# Mutating a nanobody against ClpS

The target was the bacterial ATP-dependent Clp protease adapter protein ClpS.

Target sequence: MKPIIQATNENDDSDEDGSQGGLGTITRDKQELKEPKMYKVLLLNDDYTTMDFVVAVLESIFQKSPSDATRIMLEVHQKGSGLCGVYPKEIAEAKVTAVEFRAQEEDFPLKCIMEEV

Starting nanobody, numbered sequentially along its chain: QVQLVESGGGLVQAGDSLTLSCAASGRITSNFEIGWFRQHPGKEREFVASISLRYGATYYADSVKGRFTISRDDVKNMVYLQMNSLKPEDTAVYYCAAGRGLLRARPEELYKYWGQGTQVTVSS

This is the structural model for those sequences.
């Protein structure tokens, strides 16, 4: 029946039309105000991906400075994984997908995962 | 073109130390990694250690960790393998190799340039 039309006042939604206050009873769900869940995005070590490719991914997809990209790449190399950033779910998913696409283009097995904070 | 020349091999006794050198010349670029491999009689070559020329990152096979140290001299274009606490099972031909710097593993097929090898013999 409906798309939710945003917020705030109330519009209690659902199913039908106009009211004395100018709101219909169908128009919208009352949106619960919560902070969005946040996700860590991590790169994982592997046997074939080049160091240069990891630095390039961190700079282009995660917008890291050259020095930060190098530091995170060395963390992946030394510790097995490296934190690329923390994002809301939809953005974290887009970052993971972008890494997977770039890795496939170059035939690298680089893995990128997300996990809830 | 990259050319690699190993030196410093020889006969030593168990427990001794020895330093191998790899002189690199030609069109070495900073995105190269220099590695050491070794080949025991009748066996395939195995990875020993590597160092990234751009990032200075090092990696060691488990069998040599804590005993061997790889280092470089950028001015001389030299890479060194310091081998301490040598054992008879370290007896092998040691090869210097150059290839692209990888995140972790050093598969030999990714090293494009190879030296001629230097013999290390460790007597008991």

All structures and binding effects described here are computed predictions, not experimental findings.

## S52K

The S52K mutant was flagged for a large drop in predicted affinity. In the nanobody's CDR2 loop, Ser52 had rested against the target's Met51. With lysine, the complex could not be placed reliably, so its contacts were unknown. A long, charged side chain probably suited this hydrophobic neighbour poorly.

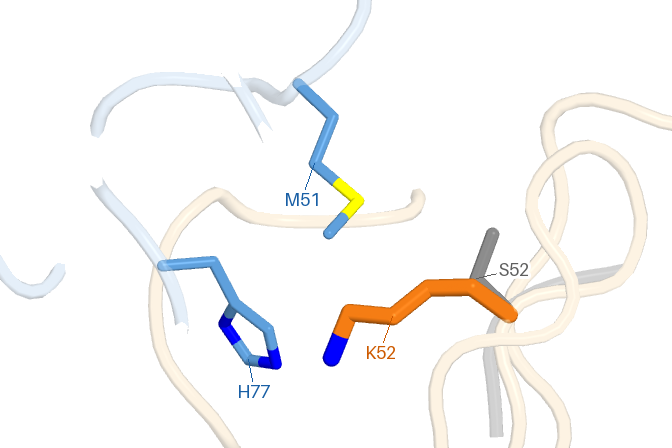
S52K near the target's Met51 and His77, with the old side chain gray, the new one orange and target residues blue. These views use one predicted model apiece and draw its polar contacts as dashes; the discussion ignores those that don't recur across predictions.

## Y55G

For this binder, Y55G was predicted to hinder binding severely. Tyr55, in CDR2, had lain against the target's helical residues Met51, Val55, Thr70 and Met73 and hydrogen-bonded to Asp52. The glycine mutant gave no dependable pose, plausibly because it had no side chain to cover that largely nonpolar surface.

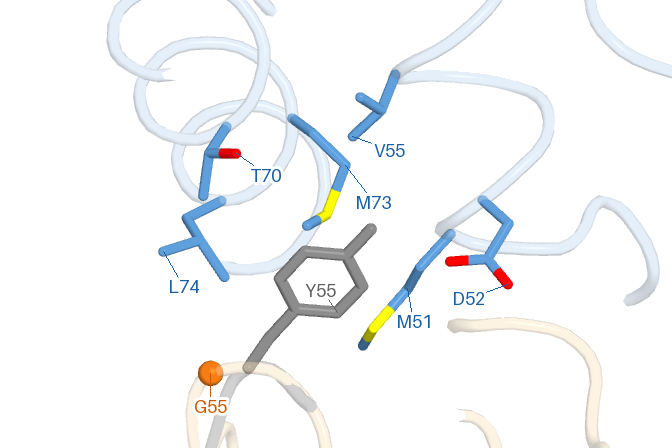
Y55G laid onto the earlier design's pose, with the target's Met51, Asp52, Val55, Thr70, Met73 and Leu74.

## Y55H

Carrying Y55H, the binder was expected to attach about as firmly as before. Histidine kept the target's Met51 and Met73 and the hydrogen bond to Asp52, but lost Val55 and Thr70. Elsewhere, the binder's Tyr59 reached the target's His77. A smaller ring able to hydrogen-bond apparently sufficed, though the mutation was not kept.

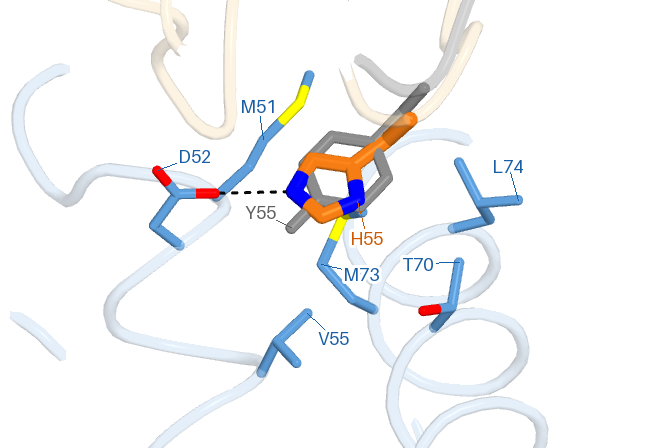
Y55H among the target's Met51, Asp52, Val55, Thr70 and Met73.

## G101W

After G101W, the binder showed a large loss in predicted affinity. Gly101, in CDR3, had formed a backbone-to-backbone hydrogen bond with the target's Met51. No trustworthy pose emerged with tryptophan, whose bulk may have prevented so close an approach.

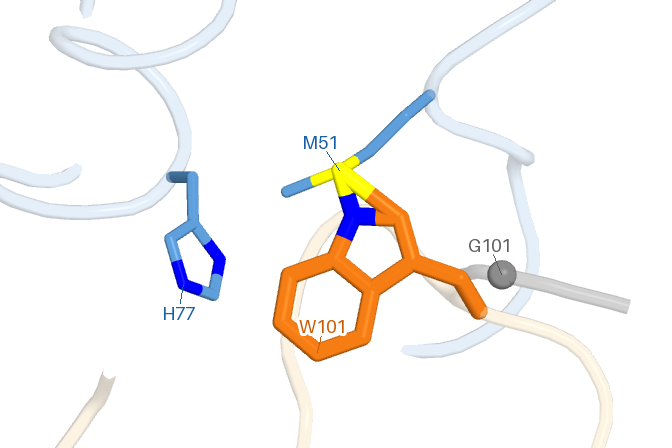
G101W beside the target's Met51 and His77.

## E33A

With E33A engineered in, the nanobody was modelled as a much tighter partner, and this mutant became the best design so far. Neither glutamate nor alanine at this CDR1 position touched the target consistently. The binder's Tyr59 gained contact with the target's His77, but that had also happened with Y55H without benefit, so the contacts did not explain the gain. Removing a negative charge might have helped against this acidic target.

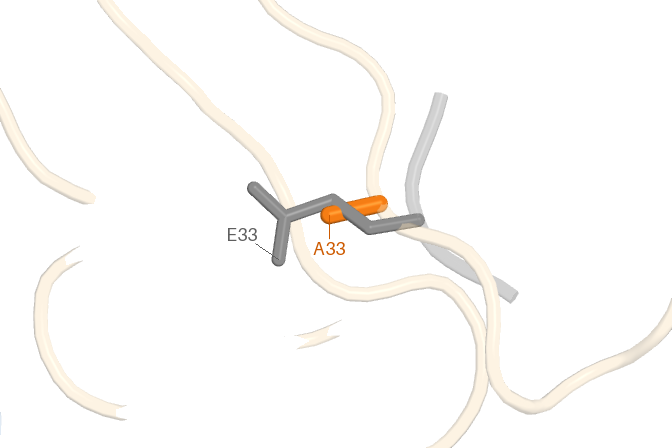
E33A, with no target residue close enough to be drawn.

## L103W

On the E33A background, L103W lowered predicted affinity. Leu103, in CDR3, had nestled among the target's Asn45, Thr49, Val54, Met73 and Val76, while its backbone hydrogen-bonded to Thr49 and His77. Tryptophan kept both bonds, lost the packing with Thr49, and added the target's Leu44, Asp46, Met51 and Leu110. Touching more residues did not mean fitting better: the large ring probably crowded the pocket. Leucine stayed.

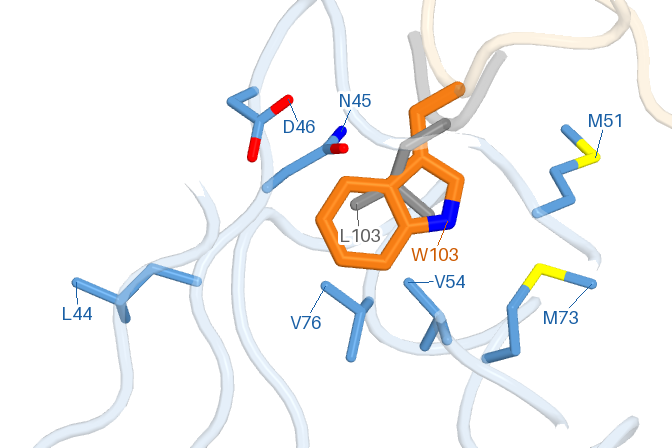
L103W among the target's Leu44, Asn45, Asp46, Met51, Val54, Met73 and Val76.

## L102Y

L102Y was predicted to help binding greatly and joined E33A in the best design so far. Leu102, in CDR3, had touched Tyr48 and Thr50 in a target loop. Tyrosine kept both and added Thr49, while the binder's Glu109 gained a hydrogen bond to the target's Tyr48. A side chain with a polar group may have suited this hydroxyl-rich stretch better than leucine did.

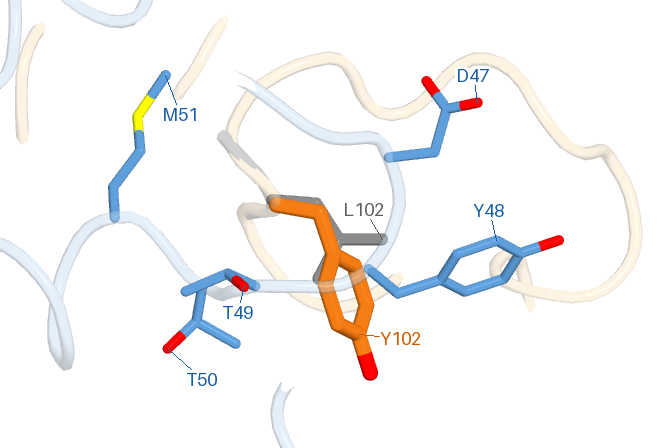
L102Y along the target's loop from Asp47 to Met51.

## G101Q

Carrying G101Q, the binder was expected to hold on far less firmly than the best design so far. Glutamine preserved glycine's backbone hydrogen bond to the target's Met51 and also pressed against that residue, so no lost contact explained the drop. Together with G101W, this suggested a position with little room, or a backbone shape that favored glycine.

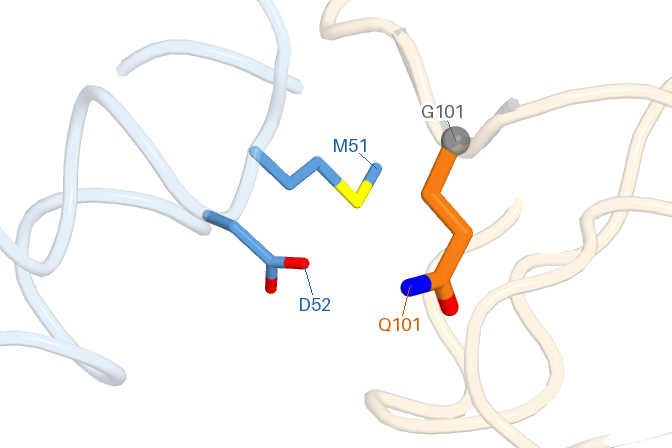
G101Q next to the target's Met51 and Asp52.

## P107I

P107I brought a gain in computed affinity and was carried forward with E33A and L102Y. Like proline, isoleucine at this CDR3 position lay against the target's Asp47 and Tyr48. The binder's Arg106 gained packing with Asp47, while its Arg104 lost that packing and a backbone hydrogen bond to the target's Asp46. The Glu109 bond to Tyr48 also disappeared. These exchanges did not clearly explain the gain, though removing proline's constraint may have let the loop settle better.

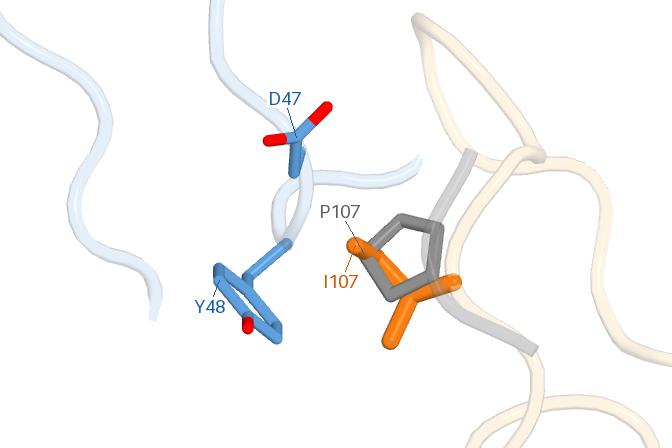
P107I against the target's Asp47 and Tyr48.

## R104H

With R104H built in, the nanobody was predicted to be a much looser partner. Arg104, in CDR3, had touched the target's Asn45 and Asp46 and formed a salt bridge with Asp47. Histidine hydrogen-bonded to Asn45 and Asp47 and still leaned on Asn45, but lost Asp46 and the salt bridge. Being shorter and mostly uncharged, it probably matched this acidic loop poorly.

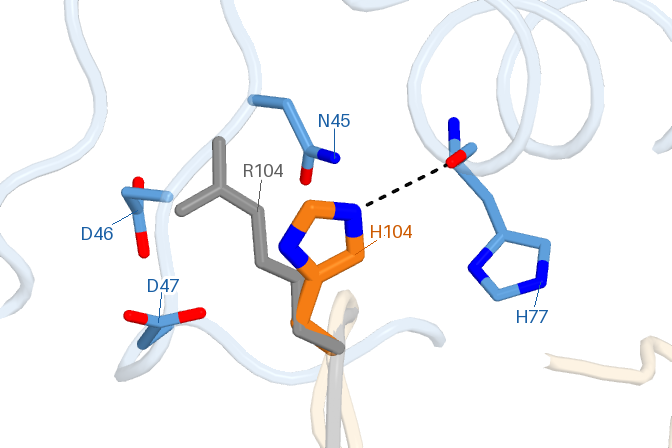
R104H near the target's Asn45, Asp46, Asp47 and His77.

## Y102S

The Y102S mutant registered about the same predicted affinity as the best design so far. Serine kept the target's Tyr48, gave up Thr49 and Thr50, and hydrogen-bonded to the Asp47 backbone. The binder's Arg100 reached Thr50 and bonded to the Tyr48 backbone, and its Arg54 packed against Asp52, while its Ser52 and Leu103 lost packing with Met51 and Thr49, respectively. The new contacts seemed to offset the losses, so a ring was not essential. Tyrosine was retained.

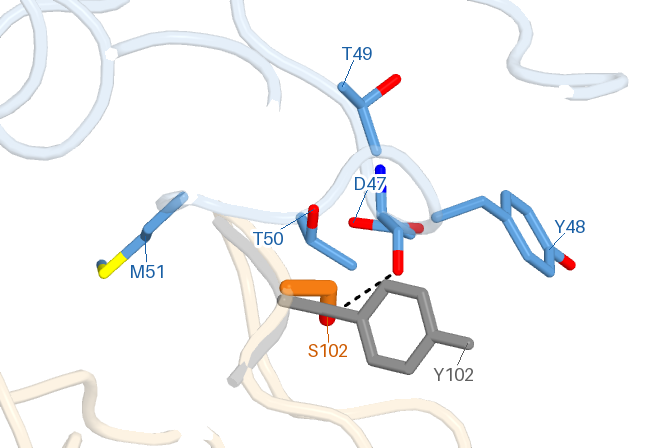
Y102S beside the target's Asp47, Tyr48, Thr49 and Thr50.

## R106S

For this binder, R106S was predicted to weaken binding sharply. Arg106, in CDR3, had lain against the target's Asp47 and formed a salt bridge with it, whereas serine made no lasting contact. The binder's Ala57 and Thr58 also let go of the target's His77, and Arg104 left Asn45. New packing of Leu103 with His77 and Arg104 with Asp47 apparently could not make up for these losses.

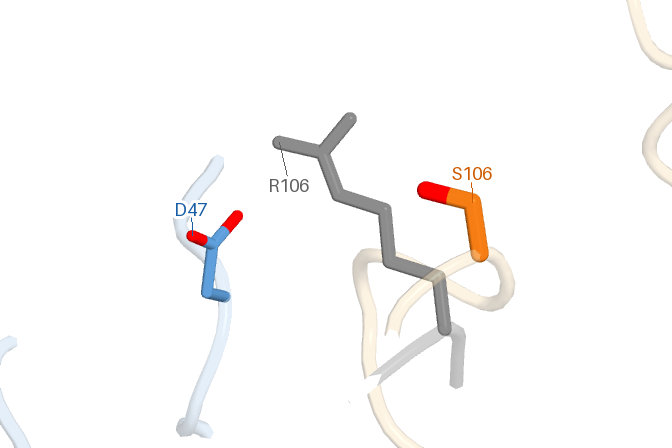
R106S near the target's Asp47.

## S52I

Carrying S52I, the binder was expected to attach with roughly equal firmness, and serine stayed. Both side chains touched only the target's Met51. Since isoleucine was tolerated, the earlier trouble with lysine more likely came from charge or length than from simply being larger than serine.

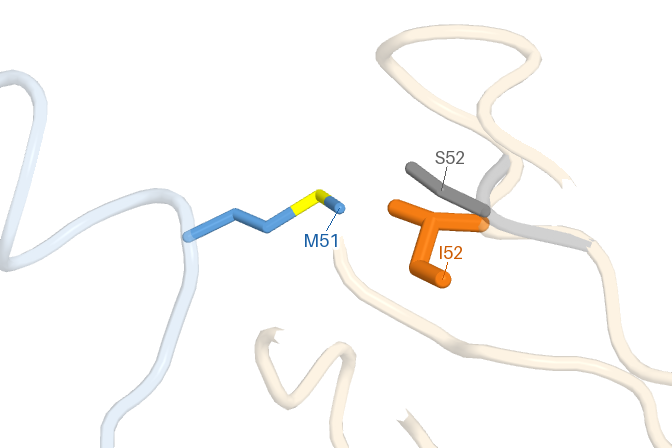
S52I against the target's Met51.

## R104K

After R104K, computed affinity was about level with the best design so far, which kept its arginine. Lysine lay along the target's Asn45, Asp46 and Asp47, without arginine's salt bridge. Set beside R104H, this suggested that a long, positive side chain near the acidic loop mattered more than that particular bridge.

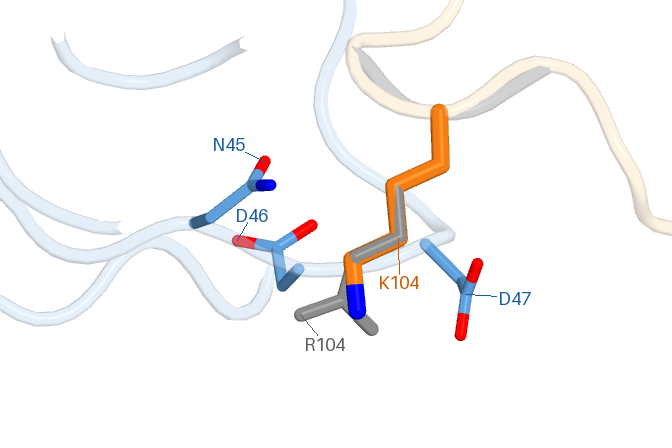
R104K along the target's Asn45, Asp46 and Asp47.

## L103P

With L103P introduced, the nanobody was modelled as a far looser partner. Proline touched only the target's Met51 and His77, losing leucine's pocket contacts and both backbone hydrogen bonds. The binder's Ala57 also parted from Met51 and His77, and its Thr58 from His77. Proline lacks a backbone NH and has little reach, so it probably could neither pair with the target's backbone nor fill the pocket.

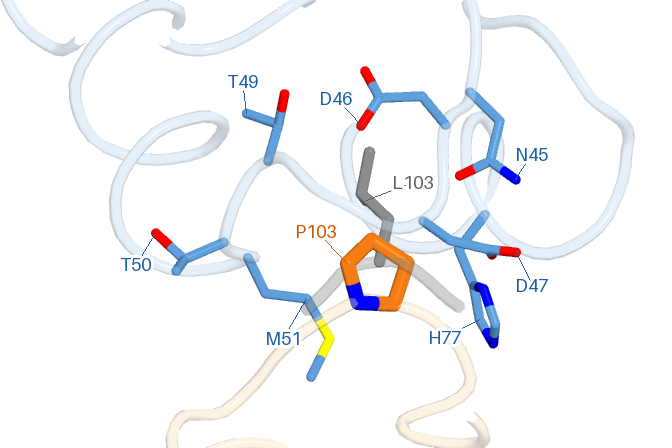
L103P near the target's Asn45, Thr49, Met51 and His77.

## Y102G

The Y102G mutant showed a steep fall in predicted affinity. Where tyrosine had covered the target's Tyr48, Thr49 and Thr50, glycine only grazed the loop. The binder's Leu103 gained contact with the target's Asp46, but Gly101 lost its backbone bond to Met51. Because serine had been tolerated, the likely problem was having no side chain at all, which may have left two adjacent glycines too flexible.

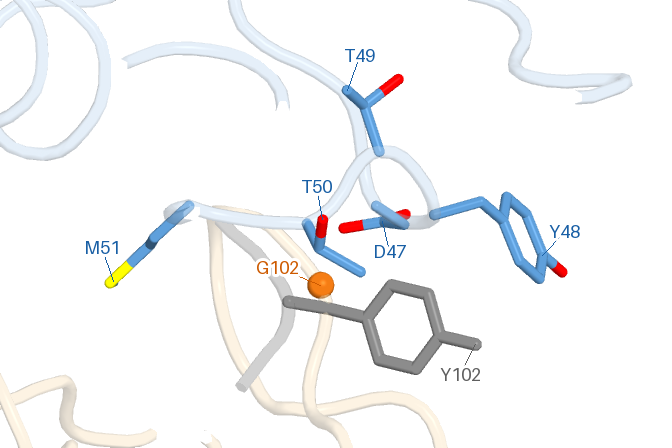
Y102G along the target's loop from Asp47 to Met51.

## The best design and what ClpS wants

The best design overall carried E33A, L102Y and P107I. It had a confidently modelled interface and was predicted to bind far better than the starting nanobody.

Final sequence: QVQLVESGGGLVQAGDSLTLSCAASGRITSNFAIGWFRQHPGKEREFVASISLRYGATYYADSVKGRFTISRDDVKNMVYLQMNSLKPEDTAVYYCAAGRGYLRARIEELYKYWGQGTQVTVSS

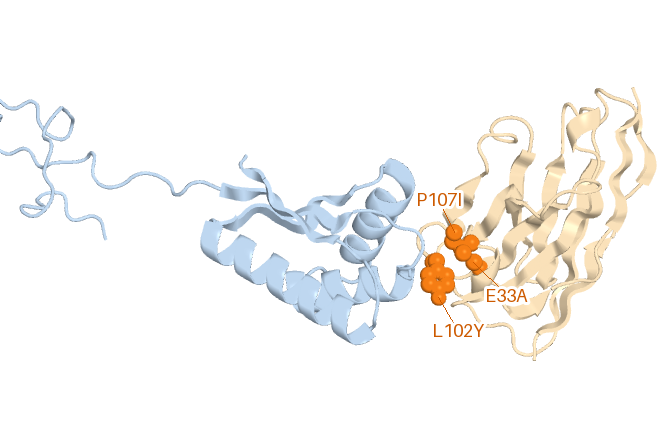
The final complex, with the target pale blue, the binder pale orange and the E33A, L102Y and P107I side chains as orange spheres.

The predictions favored a CDR3 anchored by leucine at binder position 103, filling the target's pocket around Val54, Met73 and Val76 and making backbone hydrogen bonds to Thr49 and His77. Glycine was preferred at 101, against the backbone of the target's Met51. At 102, tyrosine or serine suited the target's Tyr48 loop. Long, positive side chains were favored near the target's Asp47: arginine or lysine at 104 and arginine at 106. Isoleucine did better than proline at 107.

In CDR2, the predictions favored a hydrogen-bonding ring at 55, either tyrosine or histidine, facing the target's Met51, Asp52 and Met73. Position 52 accepted uncharged serine or isoleucine. The binder's Arg54 paired with the target's Asp52, and its residues 57 to 59 met His77, though none of these was mutated. Away from direct contact, alanine was preferred to glutamate at 33.

The predictions argued against lysine at 52, glycine at 55 or 102, bulk at 101, tryptophan or proline at 103, histidine at 104 and serine at 106.